The site in play on the chloroplast thioredoxin-like protein CITRX poses a mixed chemical problem: hydrophobic side chains sit among glutamates, an aspartate and arginines. A binder has to cover the greasy surface while leaving the charges around it with either water or a suitable partner. Here the binder is a nanobody of 118 residues. Every structure and every effect on binding below is computed, not measured.

The target sequence: MRSRRRPAVRRNAAETYVPGSGKYIAPDYLVKKVSARELEELVRGERKVPLIVDFYATWCGPCVLMAQDVETLAVEYEDSALFVKVDTDEEYEFARDMQVRGLPTLYFFSPDQGKDAVRTEGLIPIEMVRNIIENEL

The starting nanobody: QVQLVESGGGLVQAGGSLRLSCAASGSTDDIYVSGWYRQAPGKERELVAAILPNFGVTYYADSVKGRFTISRDNAKNTVYLQMNSLKPEDTAVYYCAARSLGARSSYWGQGTQVTVSS

Modelled complex:
């Protein structure tokens, strides 16, 4: 169950306030950039929580907006979901193999390895991401 | 270091079915994606279907979605393409392909002819 907290003192200009957490967070605070190999290890490994992957590029405007929402969710779900990101320019062939055609693309992996991944393309509302995490994994 | 061998091609009437097989041998542990491409005379090679079994991901070209199914039998190191409701425009040489994550190499089979008569 989520709890709401009052805003923390702002620490620097690059930080974003996360209303549900009561915290200001830096870019890349909880959502780490991973390689294709690191992602495969995470997907194949034993997890008790969902894994959410943000495929992005640094030149992609909508990706910046999605990444802000993904960091917010990473704080909100800190103990109940794992969030990582993949730079599609650094992992071009892997992104193409994963059929990442438009950006941002989110992939959602259940802790149950028998379930198929869920995929979304394009900037989507943060509430849609919550709904997928809560109801489809 | 990986060899891919296709089988199952042939001549079939429109509306019929074929199942293509792609058996992989050699250093197969690093293969993370397998797929089927096709090339009709005078056309560019196109991706038909792909499977990334360790990610639970499949892909189908729009032209075959709902008619073709890709699957993998890990025990046999074999990838299948079940082709149903075949049309003359599906006539092509079908190639199995695979890619390894660590080696950055693409591997290709020799191709198998599929001919769909009207």
């Amino acid at each position: 169950m989520r709890s709401r907290r009052r805003p923390a003192v702002r620490r620097n200009a690059a930080e974003t306030y996360v209303p549900g957490s009561g915290k200001y967070i830096a870019p890349d605070y909880l959502v780490k950039k991973v390689s294709a190999r690191e992602l495969e290890e995470l997907v194949r490994g034993e997890r008790k929580v969902p894994l959410i992957v943000d495929f992005y590029a640094t030149w992609c405007g909508p990706c910046v907006l999605m990444a802000q929402d993904v960091e917010t969710l990473a704080v909100e779900y800190e103990d109940s979901a794992l969030f990582v990101k993949v730079d599609t320019d650094e992992e071009y062939e892997f992104a193409r193999d994963m059929q990442v055609r438009g950006l941002p693309t989110l992939y959602f992996f259940s802790p149950d390895q028998g379930k198929d991944a869920v995929r979304t393309e394009g900037l989507i509302p943060i509430e849609m991401v919550r709904n997928i995490i809560e109801n489809e994994l | 270091q990986v060899q891919l061998v296709e089988s199952g091609g042939g001549l079939v009437q429109a509306g019929g079915s074929l199942r293509l097989s792609c058996a992989a041998s050699g250093s197969t542990d690093d293969i993370y994606v397998s797929g089927w491409y096709r090339q009709a005379p005078g056309k560019e090679r196109e991706l038909v279907a792909a499977i990334l079994p360790n990610f639970g991901v499949t892909y189908y070209a729009d032209s075959v979605k709902g008619r073709f199914t890709i699957s993998r039998d890990n025990a046999k190191n074999t990838v299948y393409l079940q082709m149903n409701s075949l049309k003359p425009e599906d006539t092509a040489v079908y190639y199995c392909a695979a890619r390894s994550l660590g080696a950055r190499s693409s591997y290709w089979g020799q191709g198998t002819q599929v001919t769909v008569s009207s």

Numbering runs sequentially along each chain, with no antibody scheme. Residues belong to the nanobody unless I mark them as the target's.

Of the three binding loops, CDR2 covers most of the hydrophobic surface, with F55 resting against target L39, E40, V43, F94, M98 and F109. Nearby, L52 meets target D97 and M98, and N54 hydrogen-bonds to target E40. Target D97 also takes a hydrogen bond from Y32 in CDR1 and a salt bridge from R99 in CDR3. Each variant is built on, and compared with, the best design so far, which I call the working design.

If V57I/S105G is made, the nanobody is predicted to bind the target better. In CDR2, V57 touches target Y107, and the larger isoleucine reaches target M98 as well. In CDR3, S105 has no lasting contact, whereas glycine grazes target E93. Salt bridges also appear between D30 and target R37 and between R99 and target E93. Fuller packing and a more pliable loop could both contribute. The pair enters the working design.

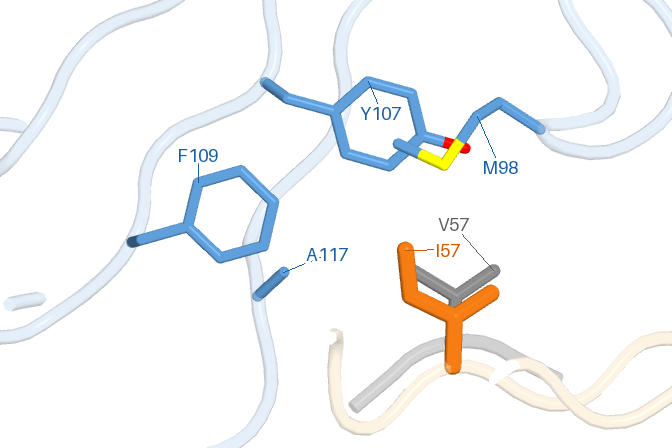
V57I near target M98, Y107 and F109, with the old side chain in gray, the new one in orange and target residues in blue. Only one of the repeated predictions is pictured each time, with dashes for its possible hydrogen bonds; some don't hold up in repeat predictions, and the text doesn't count them.

Summary for Y32H/L101Y: a predicted setback. Histidine retains the contacts of Y32 with target F94 and D97, hydrogen bond included. In CDR3, L101 lies against target A36 and R37, and tyrosine adds target F94 and a hydrogen bond to target E40. These richer contacts don't explain the loss, and the variant is dropped.

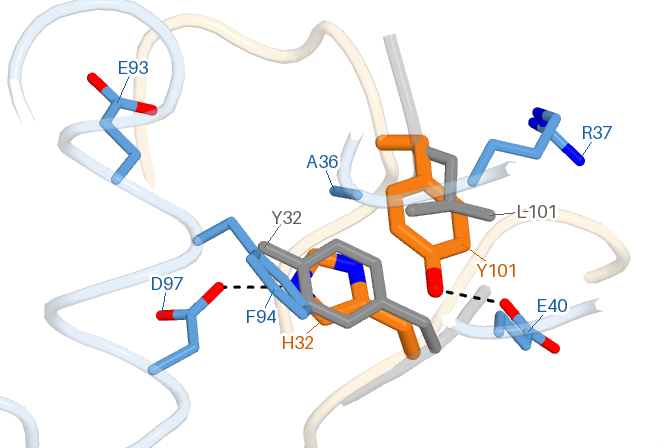
Y32H and L101Y with target A36, R37, E40, F94 and D97.

The annotation for L52I/Y59E is affinity-reducing, as modelled. Isoleucine touches target D97 and M98 just as leucine does. Further along CDR2, glutamate keeps tyrosine's contact with target Q99 and adds a salt bridge to target R101. That bridge may not repay the cost of shedding water, or isoleucine's branch near the backbone may fit poorly. Neither mutation is kept.

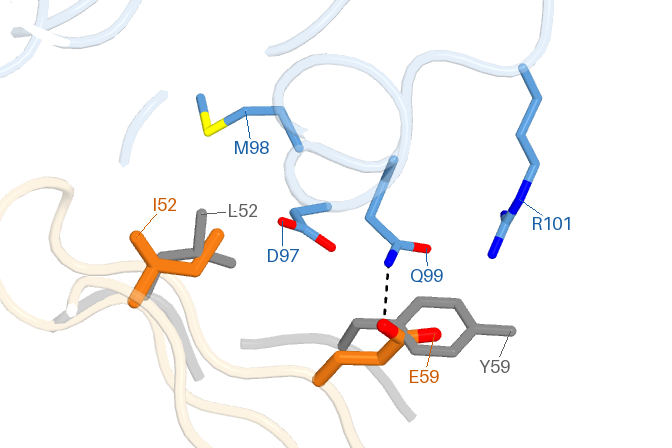
L52I and Y59E beside target D97, M98, Q99 and R101.

Here's my read on Y59N/L101R: probably no real difference in predicted affinity. Asparagine still reaches target Q99, suggesting that position 59 can do without a ring. Arginine trades leucine's packing against target A36 and R37 for a salt bridge to target E40, but comes close to the positive target R44. Gains and costs may cancel, and the working design stays as it is.

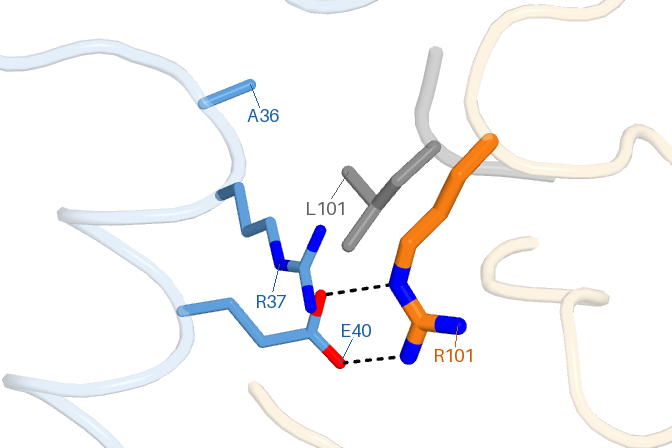
L101R with target A36, R37 and E40.

Predicted binding under D30W/N54W is severely impaired. Beforehand, D30 in CDR1 pairs with target R37, while N54 hydrogen-bonds to target E40 and leans on target R44. Afterwards, the nanobody cannot be placed reliably, so there are no new contacts to read. Bulky tryptophans plausibly suit this charged edge badly, though either one could be responsible. Both are discarded.

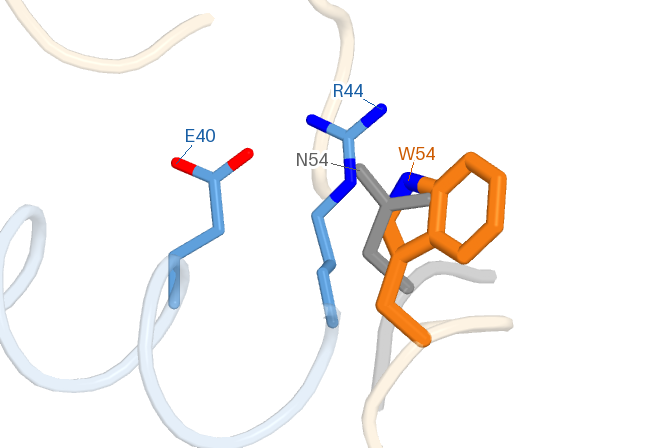
N54W next to target E40 and R44.

With Y59F/L101G, the nanobody is expected to bind about equally well. Phenylalanine keeps target Q99 and picks up target M98. Glycine gives up leucine's contacts with target A36 and R37, and L52 loses touch with target D97. Either the changes offset each other or these contacts matter little. The variant is not carried forward.

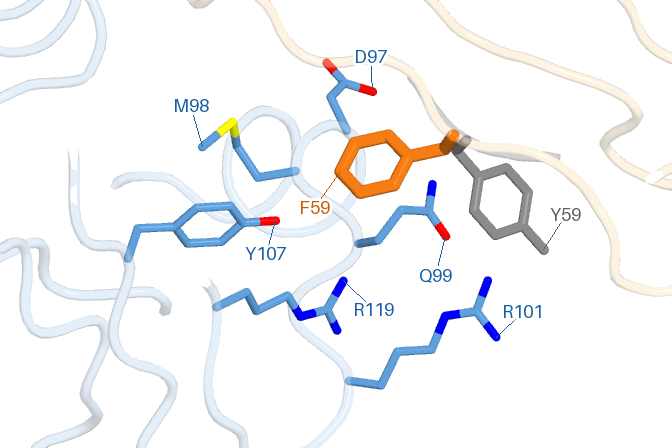
Y59F among target D97, M98, Q99, R101 and Y107.

In summary, V33A/S106A is a computed improvement. Alanine at 33 touches target D97 as valine does, while position 106 in CDR3 makes no stable contact before or after. R99 now packs against target D97, its salt-bridge partner. A smaller residue at 33 may let the arginine settle closer, although an indirect effect from 106 is also possible. Both mutations join the working design.

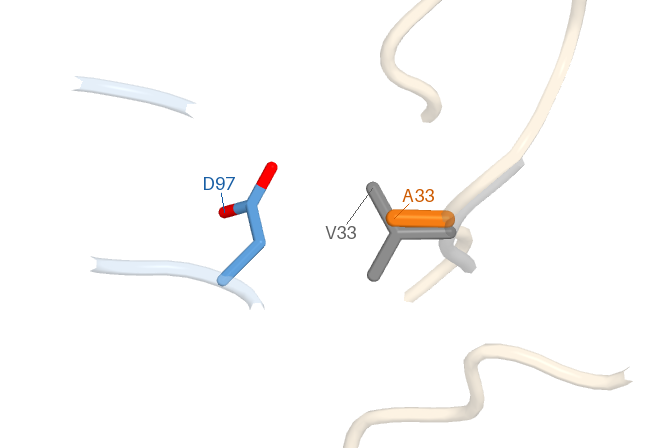
V33A beside target D97.

The prediction marks A33R/L52I as affinity-reducing. Arginine adds a salt bridge to alanine's simple contact with target D97, and isoleucine retains target D97 and M98. Elsewhere, however, Y59 loses its packing against target Q99, as does R99 against target E93. A long side chain may crowd an aspartate that already has partners. Yet L52I has now appeared in two losing variants, so it is equally suspect. Neither is adopted.

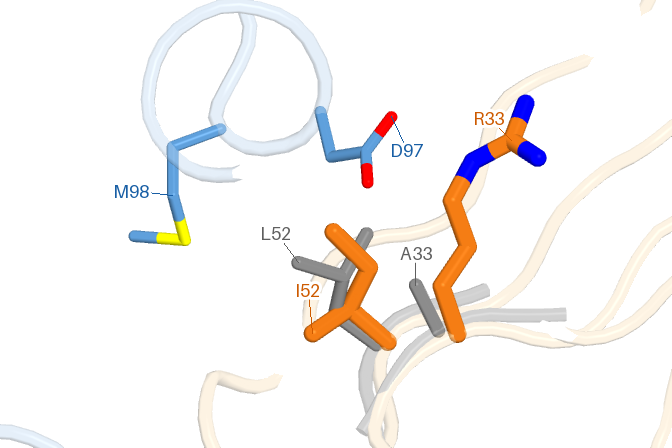
A33R and L52I with target D97 and M98.

My read on G105S/A106D: probably a loss in affinity, going by the model. In the working design, the backbone of G105 now hydrogen-bonds to target E93, and restoring serine removes that contact. Aspartate at 106, where alanine touched nothing steadily, brings a negative charge near the same glutamate. The lost bond and the repulsion seem to outweigh a new salt bridge from R104 to target E91. G105 and A106 stay.

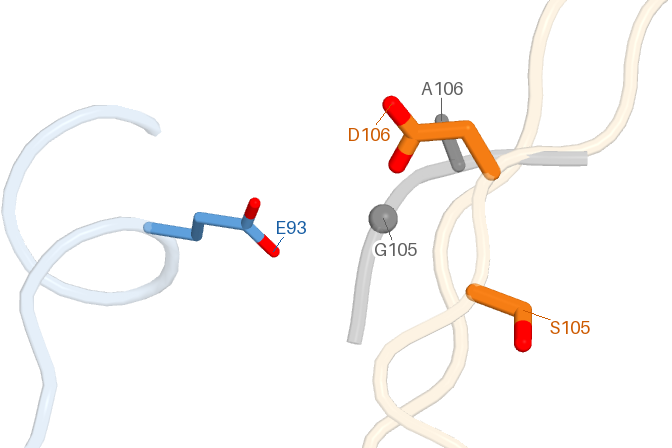
G105S and A106D near target E93.

Under L52G/F55R, modelled binding is greatly weakened, and no trustworthy arrangement of the complex emerges. Glycine removes the side chain that met target D97 and M98, while arginine puts a charge where phenylalanine covered target L39, V43, F94, M98 and F109. Either could undo the hydrophobic center of the interface. The variant is set aside.

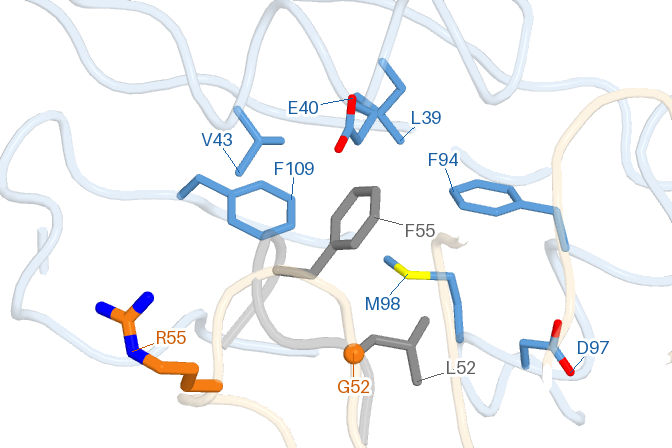
L52G and F55R laid onto the earlier design's pose, with target L39, V43, F94, D97, M98 and F109.

If Y32W/F55W is made, the nanobody is predicted to bind far worse. Its position on the target becomes uncertain, even though both residues remain aromatic. Tryptophan may be too large for the patch that holds F55, and at 32 it may disturb tyrosine's fit against target F94 and hydrogen bond to target D97. The working design is unchanged.

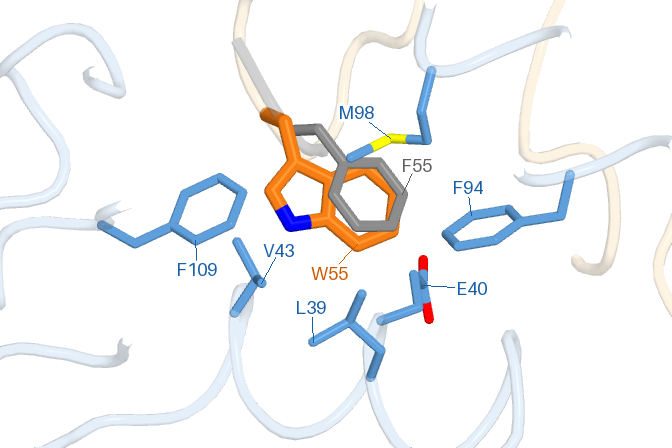
F55W overlaid on the earlier design's pose, among target L39, E40, V43, F94, M98 and F109.

Summary for Y32L/L52V: a large predicted setback, with the docking too uncertain to assign contacts. Both original residues touch target D97, with Y32 also against target F94 and L52 against target M98. Leucine offers neither ring nor hydroxyl, and valine has a shorter reach, so hydrophobicity alone seems insufficient for this pair. Both are left behind.

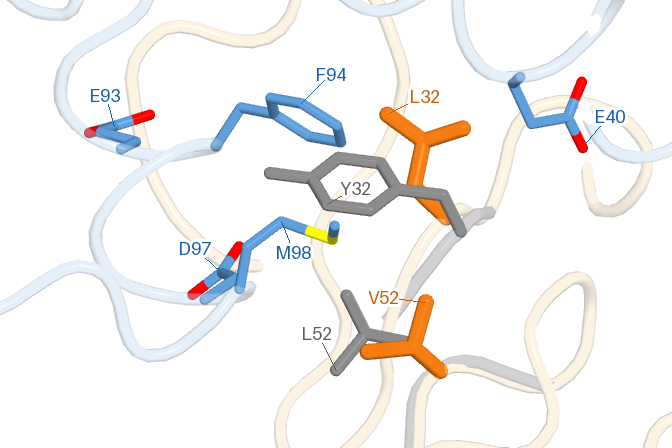
Y32L and L52V placed on the earlier design's pose, near target F94, D97 and M98.

Y32L/F55Y is annotated as strongly affinity-reducing in the prediction, which again yields no dependable complex. Tyrosine at 55 would bring a hydroxyl into largely greasy surroundings, where burial can be costly. But Y32L, which removes the ring beside target F94 and D97, is shared with the previous variant and might account for both results. Y32 and F55 remain.

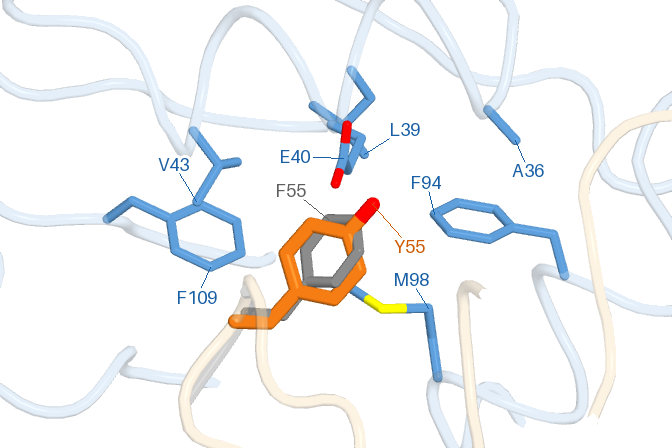
F55Y superimposed on the earlier design's pose, with target A36, L39, V43, F94, M98 and F109.

I read F55I/L101I as a probable loss in computed affinity. Isoleucine at 55 holds most of phenylalanine's contacts but misses target M98. At 101, where leucine now touches target A36, R37 and E40, isoleucine reaches only target R37. Thinner packing at either position could explain the decline, and the variant is not kept.

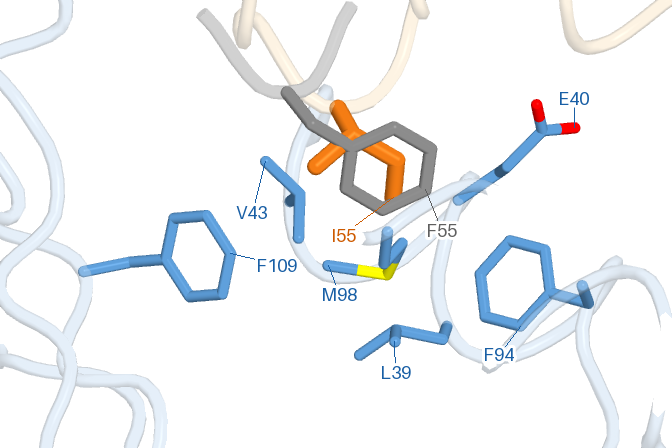
F55I against target L39, E40, V43, F94, M98 and F109.

Binding to the target under N54S/A103R is predicted to improve. Serine preserves asparagine's hydrogen bond and packing with target E40 while dropping the contact with target R44. In CDR3, position 103 only brushes target E93, whether alanine or arginine. The smaller serine may fit more easily, or the arginine may feel a longer-range pull from the acidic surface, but the contacts don't settle it. Both are kept.

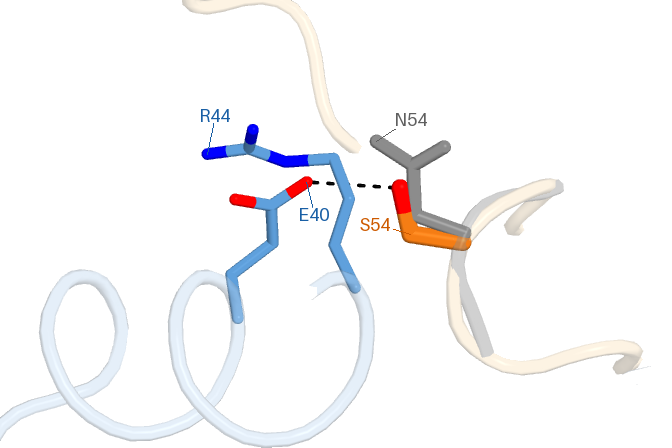
N54S beside target E40 and R44.

That makes V33A/N54S/V57I/A103R/S105G/S106A the best design overall, with a confidently modelled interface and far better predicted binding than the start.

Its sequence: QVQLVESGGGLVQAGGSLRLSCAASGSTDDIYASGWYRQAPGKERELVAAILPSFGITYYADSVKGRFTISRDNAKNTVYLQMNSLKPEDTAVYYCAARSLGRRGAYWGQGTQVTVSS

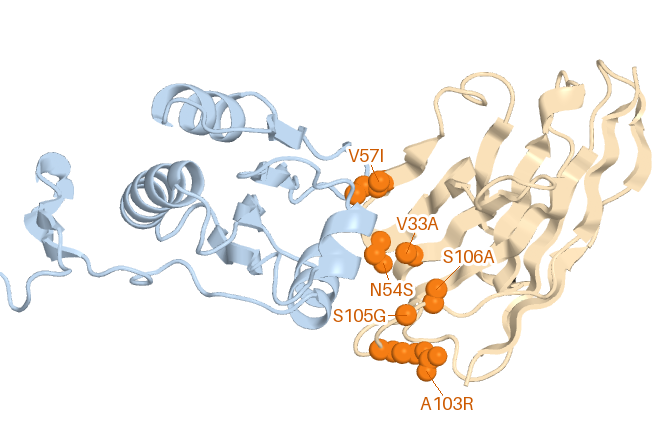
The final complex, with the target in pale blue, the nanobody in pale orange and side chains that differ from the start as orange spheres.

So what does this target want? Because the mutations come in pairs, lessons about single positions are inferences. The predictions favor phenylalanine at 55 on the patch formed by target L39, V43, F94, M98 and F109, supported by leucine at 52 and isoleucine at 57. Around target D97, they favor a hydrogen-bonding tyrosine at 32, a small residue at 33 and arginine at 99, which also pairs with target E93.

At the edges, they favor a small hydrogen-bonding side chain at 54 for target E40, aspartate at 30 for target R37, and glycine at 105, whose backbone meets target E93. Positions 59 and 101 tolerate some variety, but extra polar contacts there bring no evident gain. The changes to avoid are replacing Y32, L52 or F55, loading 30 and 54 with bulky rings, and placing negative charge beside target E93.